The target is putative uridine kinase C227.14 from Schizosaccharomyces pombe: MALQVDAPDVSSYDELYNRAVELLKHQQRVLIGLAGGPGSGKSTLCAILAKAWNERFGSEIVKIIPMDGFHYSLEELDRFDNPEKARALRGAEWTFDADLFYSLVRLMKKITDRELYAPSFDHAIGDPVVDDICVEPKNRILIFEGNYLLLNKPPWSDACKLYDIKAYLPVEHSVARARVAHRHLVSGLCATEEEAIERTDRNDMINLTFVEKNMVTPDIVLQQLRLKTVKTSSL

The starting binder is a 117-residue nanobody: QWQLVESGGGLVQAGGSLRLSCTASGFTFHRYYMGWYRQTAGNEREWVAFITYGGQTVYADSVKGRFTISRDNAKNTVYLQMNSLKPEDTAVYYCAAIAWPGDFDSWGQGTPVTVSS

Backbone model:
Amino acid sequence: MALQVDAPDVSSYDELYNRAVELLKHQQRVLIGLAGGPGSGKSTLCAILAKAWNERFGSEIVKIIPMDGFHYSLEELDRFDNPEKARALRGAEWTFDADLFYSLVRLMKKITDRELYAPSFDHAIGDPVVDDICVEPKNRILIFEGNYLLLNKPPWSDACKLYDIKAYLPVEHSVARARVAHRHLVSGLCATEEEAIERTDRNDMINLTFVEKNMVTPDIVLQQLRLKTVKTSSL
Amino acid sequence: QWQLVESGGGLVQAGGSLRLSCTASGFTFHRYYMGWYRQTAGNEREWVAFITYGGQTVYADSVKGRFTISRDNAKNTVYLQMNSLKPEDTAVYYCAAIAWPGDFDSWGQGTPVTVSS
Repeated sequence: MALQVDAPDVSSYDELYNRAVELLKHQQRVLIGLAGGPGSGKSTLCAILAKAWNERFGSEIVKIIPMDGFHYSLEELDRFDNPEKARALRGAEWTFDADLFYSLVRLMKKITDRELYAPSFDHAIGDPVVDDICVEPKNRILIFEGNYLLLNKPPWSDACKLYDIKAYLPVEHSVARARVAHRHLVSGLCATEEEAIERTDRNDMINLTFVEKNMVTPDIVLQQLRLKTVKTSSL
Repeated sequence: QWQLVESGGGLVQAGGSLRLSCTASGFTFHRYYMGWYRQTAGNEREWVAFITYGGQTVYADSVKGRFTISRDNAKNTVYLQMNSLKPEDTAVYYCAAIAWPGDFDSWGQGTPVTVSS
């Protein structure tokens, strides 16, 4: 079965767009913190929004900065007190370099007239790539997206004070569980469905619950993407 | 608790070179962008250069091609190599780190540079 994203309910997406555009009348740069737990579809949604908004503006006004680039590297995790645990639970909040993330959010808010850089994550290598994302003055809307962007814990909560708009993409646990387990199979991280589900329950679903119990109040709650049974299409 | 100590300034003739140093303490140096700024009497501080924690560099147009910023994370030190100096480069030079919001700007005392014609 090929998965397709149906056209979402656009009212919350239009609200996000309209708030961002209104702020652009008064400031050079608008920062959006877009959170959602594992399996929420936040990366897919951000890609859809960025494409649509850039097309409406006729320029690359939107730049996406995924939180994935702020993973501690495997080398850094190996210096933790329990490296095997750190690697096994990679994706948990404490396996991300939150201080670097916060420092870059502050930098991107403050410095708008020159190129700045953020790390990305290379899934083939399984590690961050330093300075891989270039943010330019023309990128007036920055969407930071990740699991922990609205976490009510410093320094994540300090970064929340810098976002102009806090957005959250909720997901039902059964949907998240299925999506994450499927991703583990397709990526080759797990060899069987049973293994993928067990890993999802032991790691990703714990992280999802942690986010849900410990987040600040968002400004906008976004409508979830819907998956439909696929008709044959020319795409 | 952030401390930044600039050094290496002085008097130099136009066309000459200087190397500035800035040693940082009281924070995790290797995780921050570091930068150099300069200020002349009666003017606002002017950005000169940035270096990321990964070593990527960005320069103001007025110094591009003449100045080089670098860092040594093991020594908690950032450098500014200034070549082909001009009288208009005369200023007090400051290094800075990005601090988290609401707490402080991380300015040291600066190091004066005078370029004579």

The site centers on a target helix bearing Leu100, Ser103, Leu104, Arg106, Leu107 and Lys110, and a strand bearing Leu116 and Tyr117. Nearby loops contribute Asp97, Ile111, Arg114 and Asp131. Numbering is sequential along each chain rather than by an antibody scheme, and all replacements are in the binder. Every structure and outcome here comes from prediction, not from measurement. Each variant is compared with its parent, the best design up to that point.

## Variant 1: Ala99Trp

Ala99 lies in CDR3, and its contacts are unknown because the starting design has no reliable placement on the target. Tryptophan leaves predicted binding about the same. The placement remains uncertain, and alanine stays.

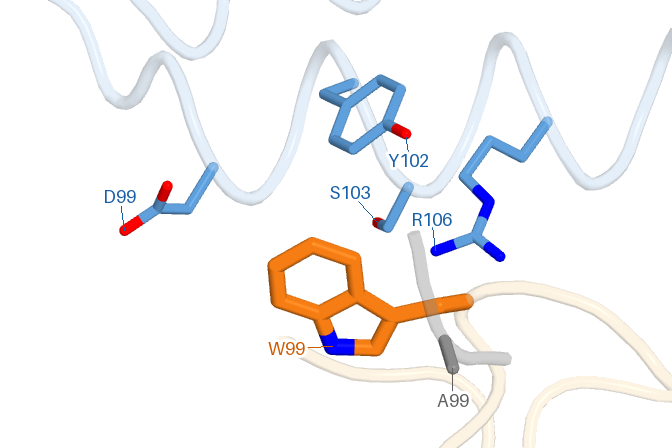
Ala99Trp, with the old side chain gray, the new one orange, and target Asp99, Tyr102, Ser103 and Arg106 blue. Each close-up shows one of several predicted models, with close polar atoms joined by dashes; only those that persist from model to model count as bonds in the text.

## Variant 2: Ala99Arg

The same alanine becomes a long, positively charged arginine. This variant underperforms in silico and is dropped. Neither design docks convincingly, so contacts cannot explain the loss.

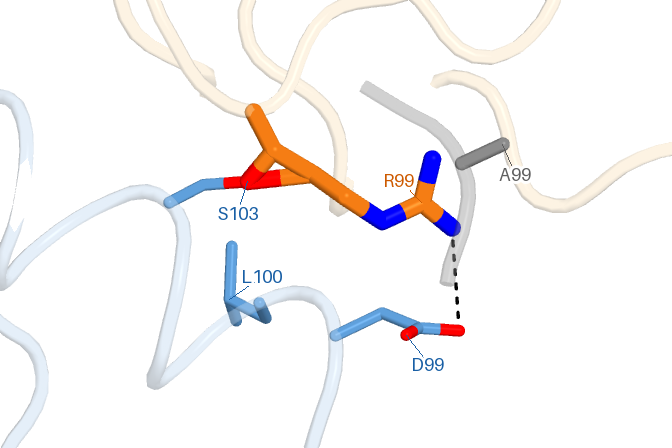
Ala99Arg near target Asp99, Leu100 and Ser103, with the parent superposed on the variant.

## Variant 3: Tyr32Gln

Glutamine replaces CDR1 Tyr32, whose contacts are likewise undefined. Predicted binding is essentially unchanged. Gln32 finds no consistent partner, and the starting design remains the parent.

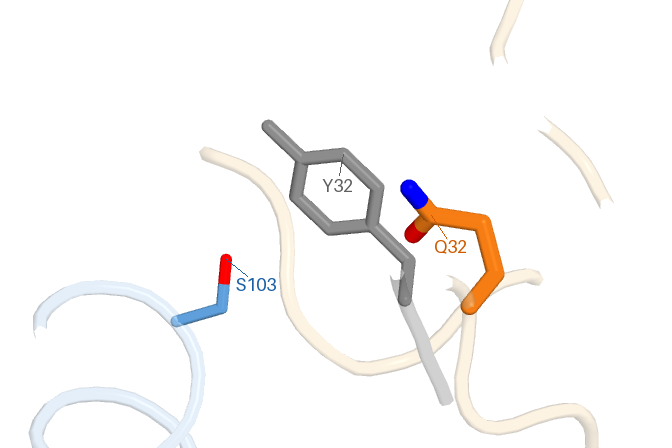
Tyr32Gln beside target Ser103.

## Variant 4: Ala99Pro

Ala99, still without assignable contacts, becomes proline. The replacement is predicted to strengthen binding greatly and is carried forward. Pro99 rests against Ser103, Arg106 and Leu107 of the target helix. Its ring restricts the backbone, which may hold CDR3 in a complementary shape that alanine, tryptophan and arginine do not enforce.

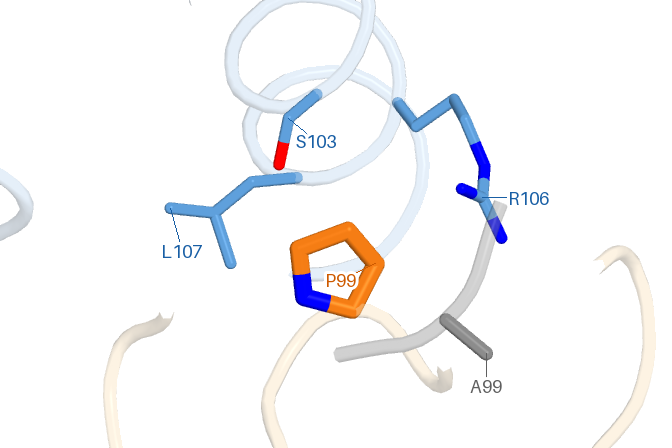
Ala99Pro with target Ser103, Arg106 and Leu107, the parent superposed on the variant.

## Variant 5: Thr52Asn

Thr52 in CDR2 lies against target Tyr117 and Asp131 and hydrogen-bonds to the aspartate. Asparagine here is predicted to diminish binding sharply, so threonine stays. The variant has no dependable placement. Threonine's branched side chain probably combines packing and hydrogen bonding in a geometry the longer amide cannot reproduce.

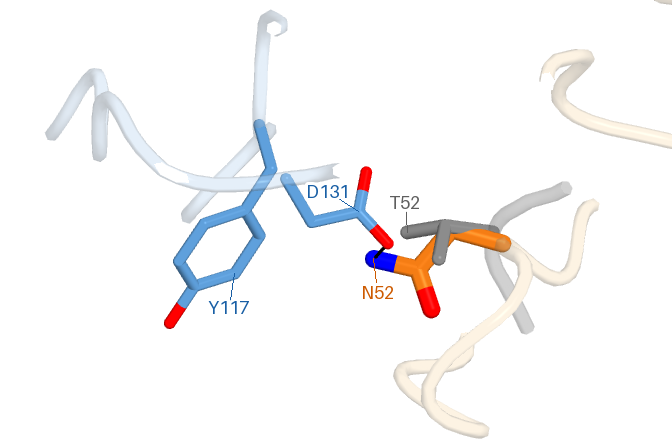
Thr52Asn beside target Tyr117 and Asp131.

## Variant 6: Tyr32Asn

Tyr32, which now grazes target Ser103, becomes asparagine. The variant underperforms in silico and is set aside. Asn32 makes no lasting contact, and CDR3 shifts: binder Ile98 loses its packing with target Leu107, and Pro99 with Ser103, while a backbone hydrogen bond to target Arg106 passes from binder Trp100 to Pro99. Position 32 may therefore support the neighboring loop.

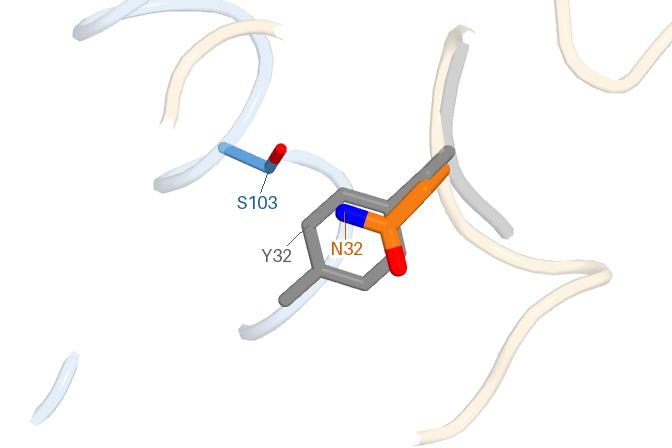
Tyr32Asn beside target Ser103.

## Variant 7: Asp105Gln

Asp105 in CDR3, salt-bridged to target Lys110, becomes neutral glutamine. Computed binding hardly moves, and the parent stands. Gln105 has no regular partner, but binder Trp100 now leans on that lysine, perhaps offsetting the lost bridge.

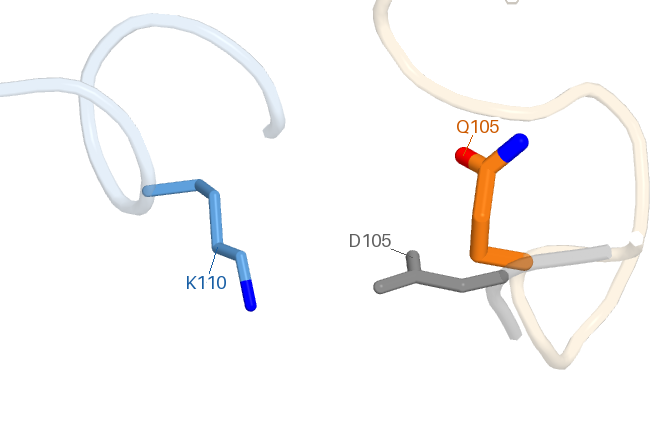
Asp105Gln beside target Lys110.

## Variant 8: Tyr32His

Histidine replaces Tyr32 at its glancing contact with target Ser103. This variant slightly outperforms the parent in silico and succeeds it. His32 touches the serine just as lightly, so contacts do not explain the gain. Given the asparagine result, an aromatic ring may help support the docked loops.

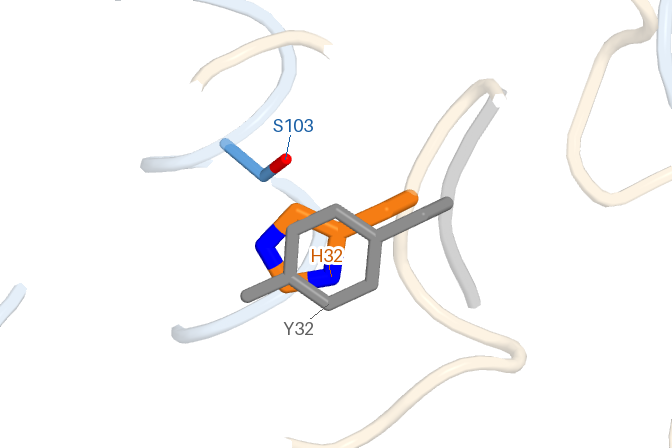
Tyr32His beside target Ser103.

## Variant 9: Arg31Asn + Tyr53Met

Arg31 in CDR1 forms a salt bridge with target Asp97, packs against Asp99 and Leu100, and has a backbone hydrogen bond to Ser103. Tyr53 in CDR2 covers target Leu100, Leu104 and Val130. Replacing them with asparagine and methionine is predicted to weaken binding, and neither is kept.

Each new residue touches only target Leu100. Binder Gly54 gains a backbone hydrogen bond to target Asp131, while Thr52 stops packing against it. Lost charge pairing and reduced hydrophobic cover are both plausible causes, but cannot be separated.

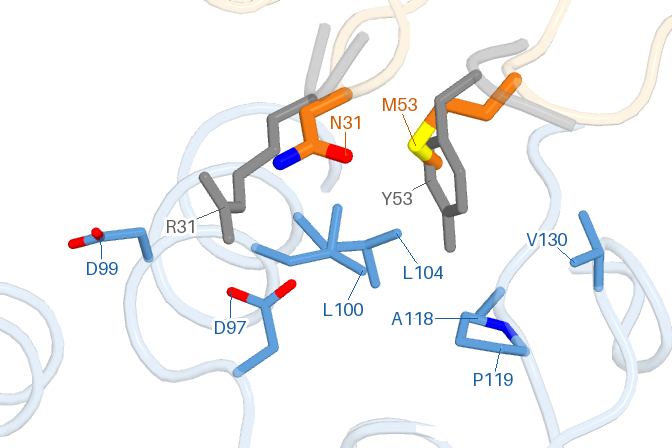
Arg31Asn + Tyr53Met among target residues including Asp97, Asp99, Leu100, Leu104 and Val130.

## Variant 10: Gly54Leu + Trp100Lys

Gly54 in CDR2 brushes target Val130 and Asp131, and Trp100 in CDR3 makes a backbone hydrogen bond to target Arg106. With leucine and lysine in their places, the variant underperforms badly in silico and is discarded. It no longer docks reliably. Leucine may crowd CDR2, or lysine may be repelled by target Arg106 and Lys110.

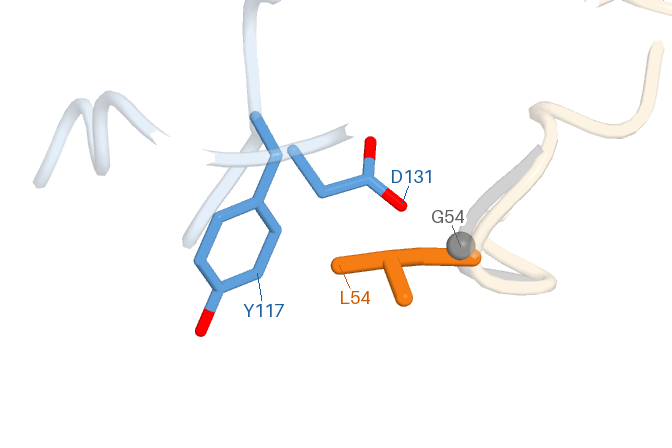
Gly54Leu near target Tyr117 and Asp131, with the parent superposed on the variant.

## Variant 11: Tyr53Phe + Gln56Lys

In CDR2, Tyr53 contacts target Leu100, Leu104 and Val130, and Gln56 contacts target Tyr117 and Asp131. Phenylalanine and lysine together are predicted to boost binding, giving a new parent. Phe53 keeps both leucines but not the valine, and Lys56 keeps both of glutamine's partners. A less polar ring may suit the leucines, and a positive charge the aspartate, though neither replacement is tested alone.

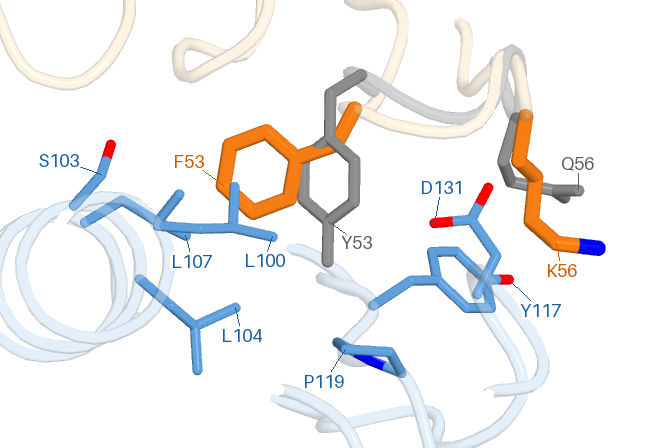
Tyr53Phe + Gln56Lys among target residues including Leu100, Leu104, Tyr117 and Asp131.

## Variant 12: His30Arg + Val58Ile

Arginine replaces CDR1 His30, which has no stable contact, and isoleucine replaces CDR2 Val58, which touches target Glu115. The pair outperforms the parent in silico and is retained. Arg30 forms a salt bridge with target Asp97, Ile58 reaches target Tyr117 as well as Glu115, and binder Phe50 gains contact with target Ile111. The added charge pair, fuller packing or both could account for the gain.

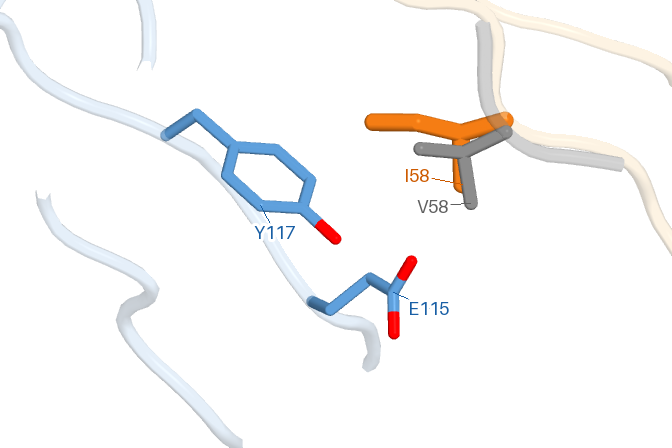
Val58Ile beside target Glu115 and Tyr117.

## Variant 13: Arg30Tyr + Lys56Leu

Arg30, paired with target Asp97, becomes tyrosine, while Lys56, against target Tyr117 and Asp131, becomes leucine. Binding is predicted to weaken greatly, so the parent is unchanged.

Leu56 keeps both neighbors, but Tyr30 makes no persistent contact. Binder Arg31 leaves target Asp99 and Leu100, gaining a salt bridge to Glu76 and packing against Asp97. Removing two positive charges near aspartates probably contributes, although each one's share is unknown.

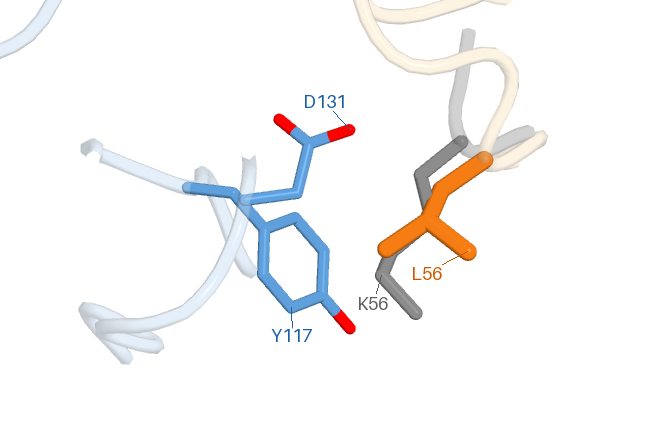
Lys56Leu beside target Tyr117 and Asp131.

## Variant 14: Phe50Gln + Pro99Asn

Phe50 in CDR2 sits against target Ile111, Arg114 and Leu116, and binder Pro99 against target Ser103 and Arg106. Glutamine and asparagine in their places are predicted to diminish binding severely and are not adopted.

Gln50 hydrogen-bonds to target Arg114 and the Glu115 backbone but loses Ile111 and Leu116. Binder Asn99 hydrogen-bonds to target Ser103 and touches Leu107, and binder Arg31 again leaves target Asp99 and Leu100. The new hydrogen bonds apparently cannot make up for lost aromatic packing, loop rigidity or both.

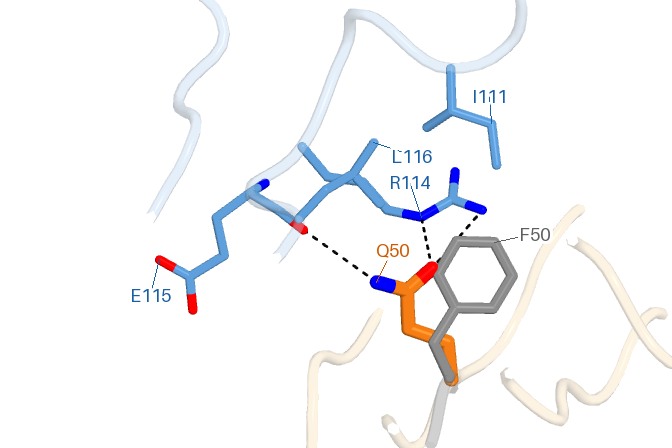
Phe50Gln among target Ile111, Arg114, Glu115 and Leu116.

## What the predictions favor

Variant 12 ranks highest and far outperforms the starting design in silico. It carries His30Arg + Tyr32His + Tyr53Phe + Gln56Lys + Val58Ile + Ala99Pro.

Its sequence is: QWQLVESGGGLVQAGGSLRLSCTASGFTFRRHYMGWYRQTAGNEREWVAFITFGGKTIYADSVKGRFTISRDNAKNTVYLQMNSLKPEDTAVYYCAAIPWPGDFDSWGQGTPVTVSS

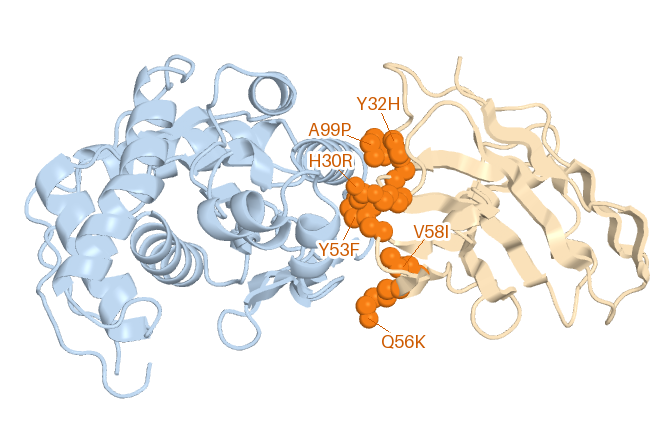
The final complex, with the target pale blue, the binder pale orange, and side chains that differ from the start as orange spheres.

The clearest predicted preferences, drawn from single replacements, are proline at binder position 99, against the target helix, and threonine at 52, against target Tyr117 and Asp131. Histidine is slightly favored at binder position 32.

Paired replacements suggest the rest. The predictions favor positive side chains at binder positions 30, 31 and 56, facing target Asp97, Asp99 and Asp131. They also favor phenylalanine at binder positions 50 and 53, over the target's hydrophobic residues, and isoleucine at 58, beside target Tyr117. The salt bridge from binder Asp105 appears dispensable.

In the binder, the predictions disfavor asparagine at 32 or 52, arginine at 99, and leucine at 54 combined with lysine at 100. More broadly, they argue against stripping away the positive charges that face the target's aspartates, or trading the rings at 50 and 99 for polar amides, even when new hydrogen bonds result.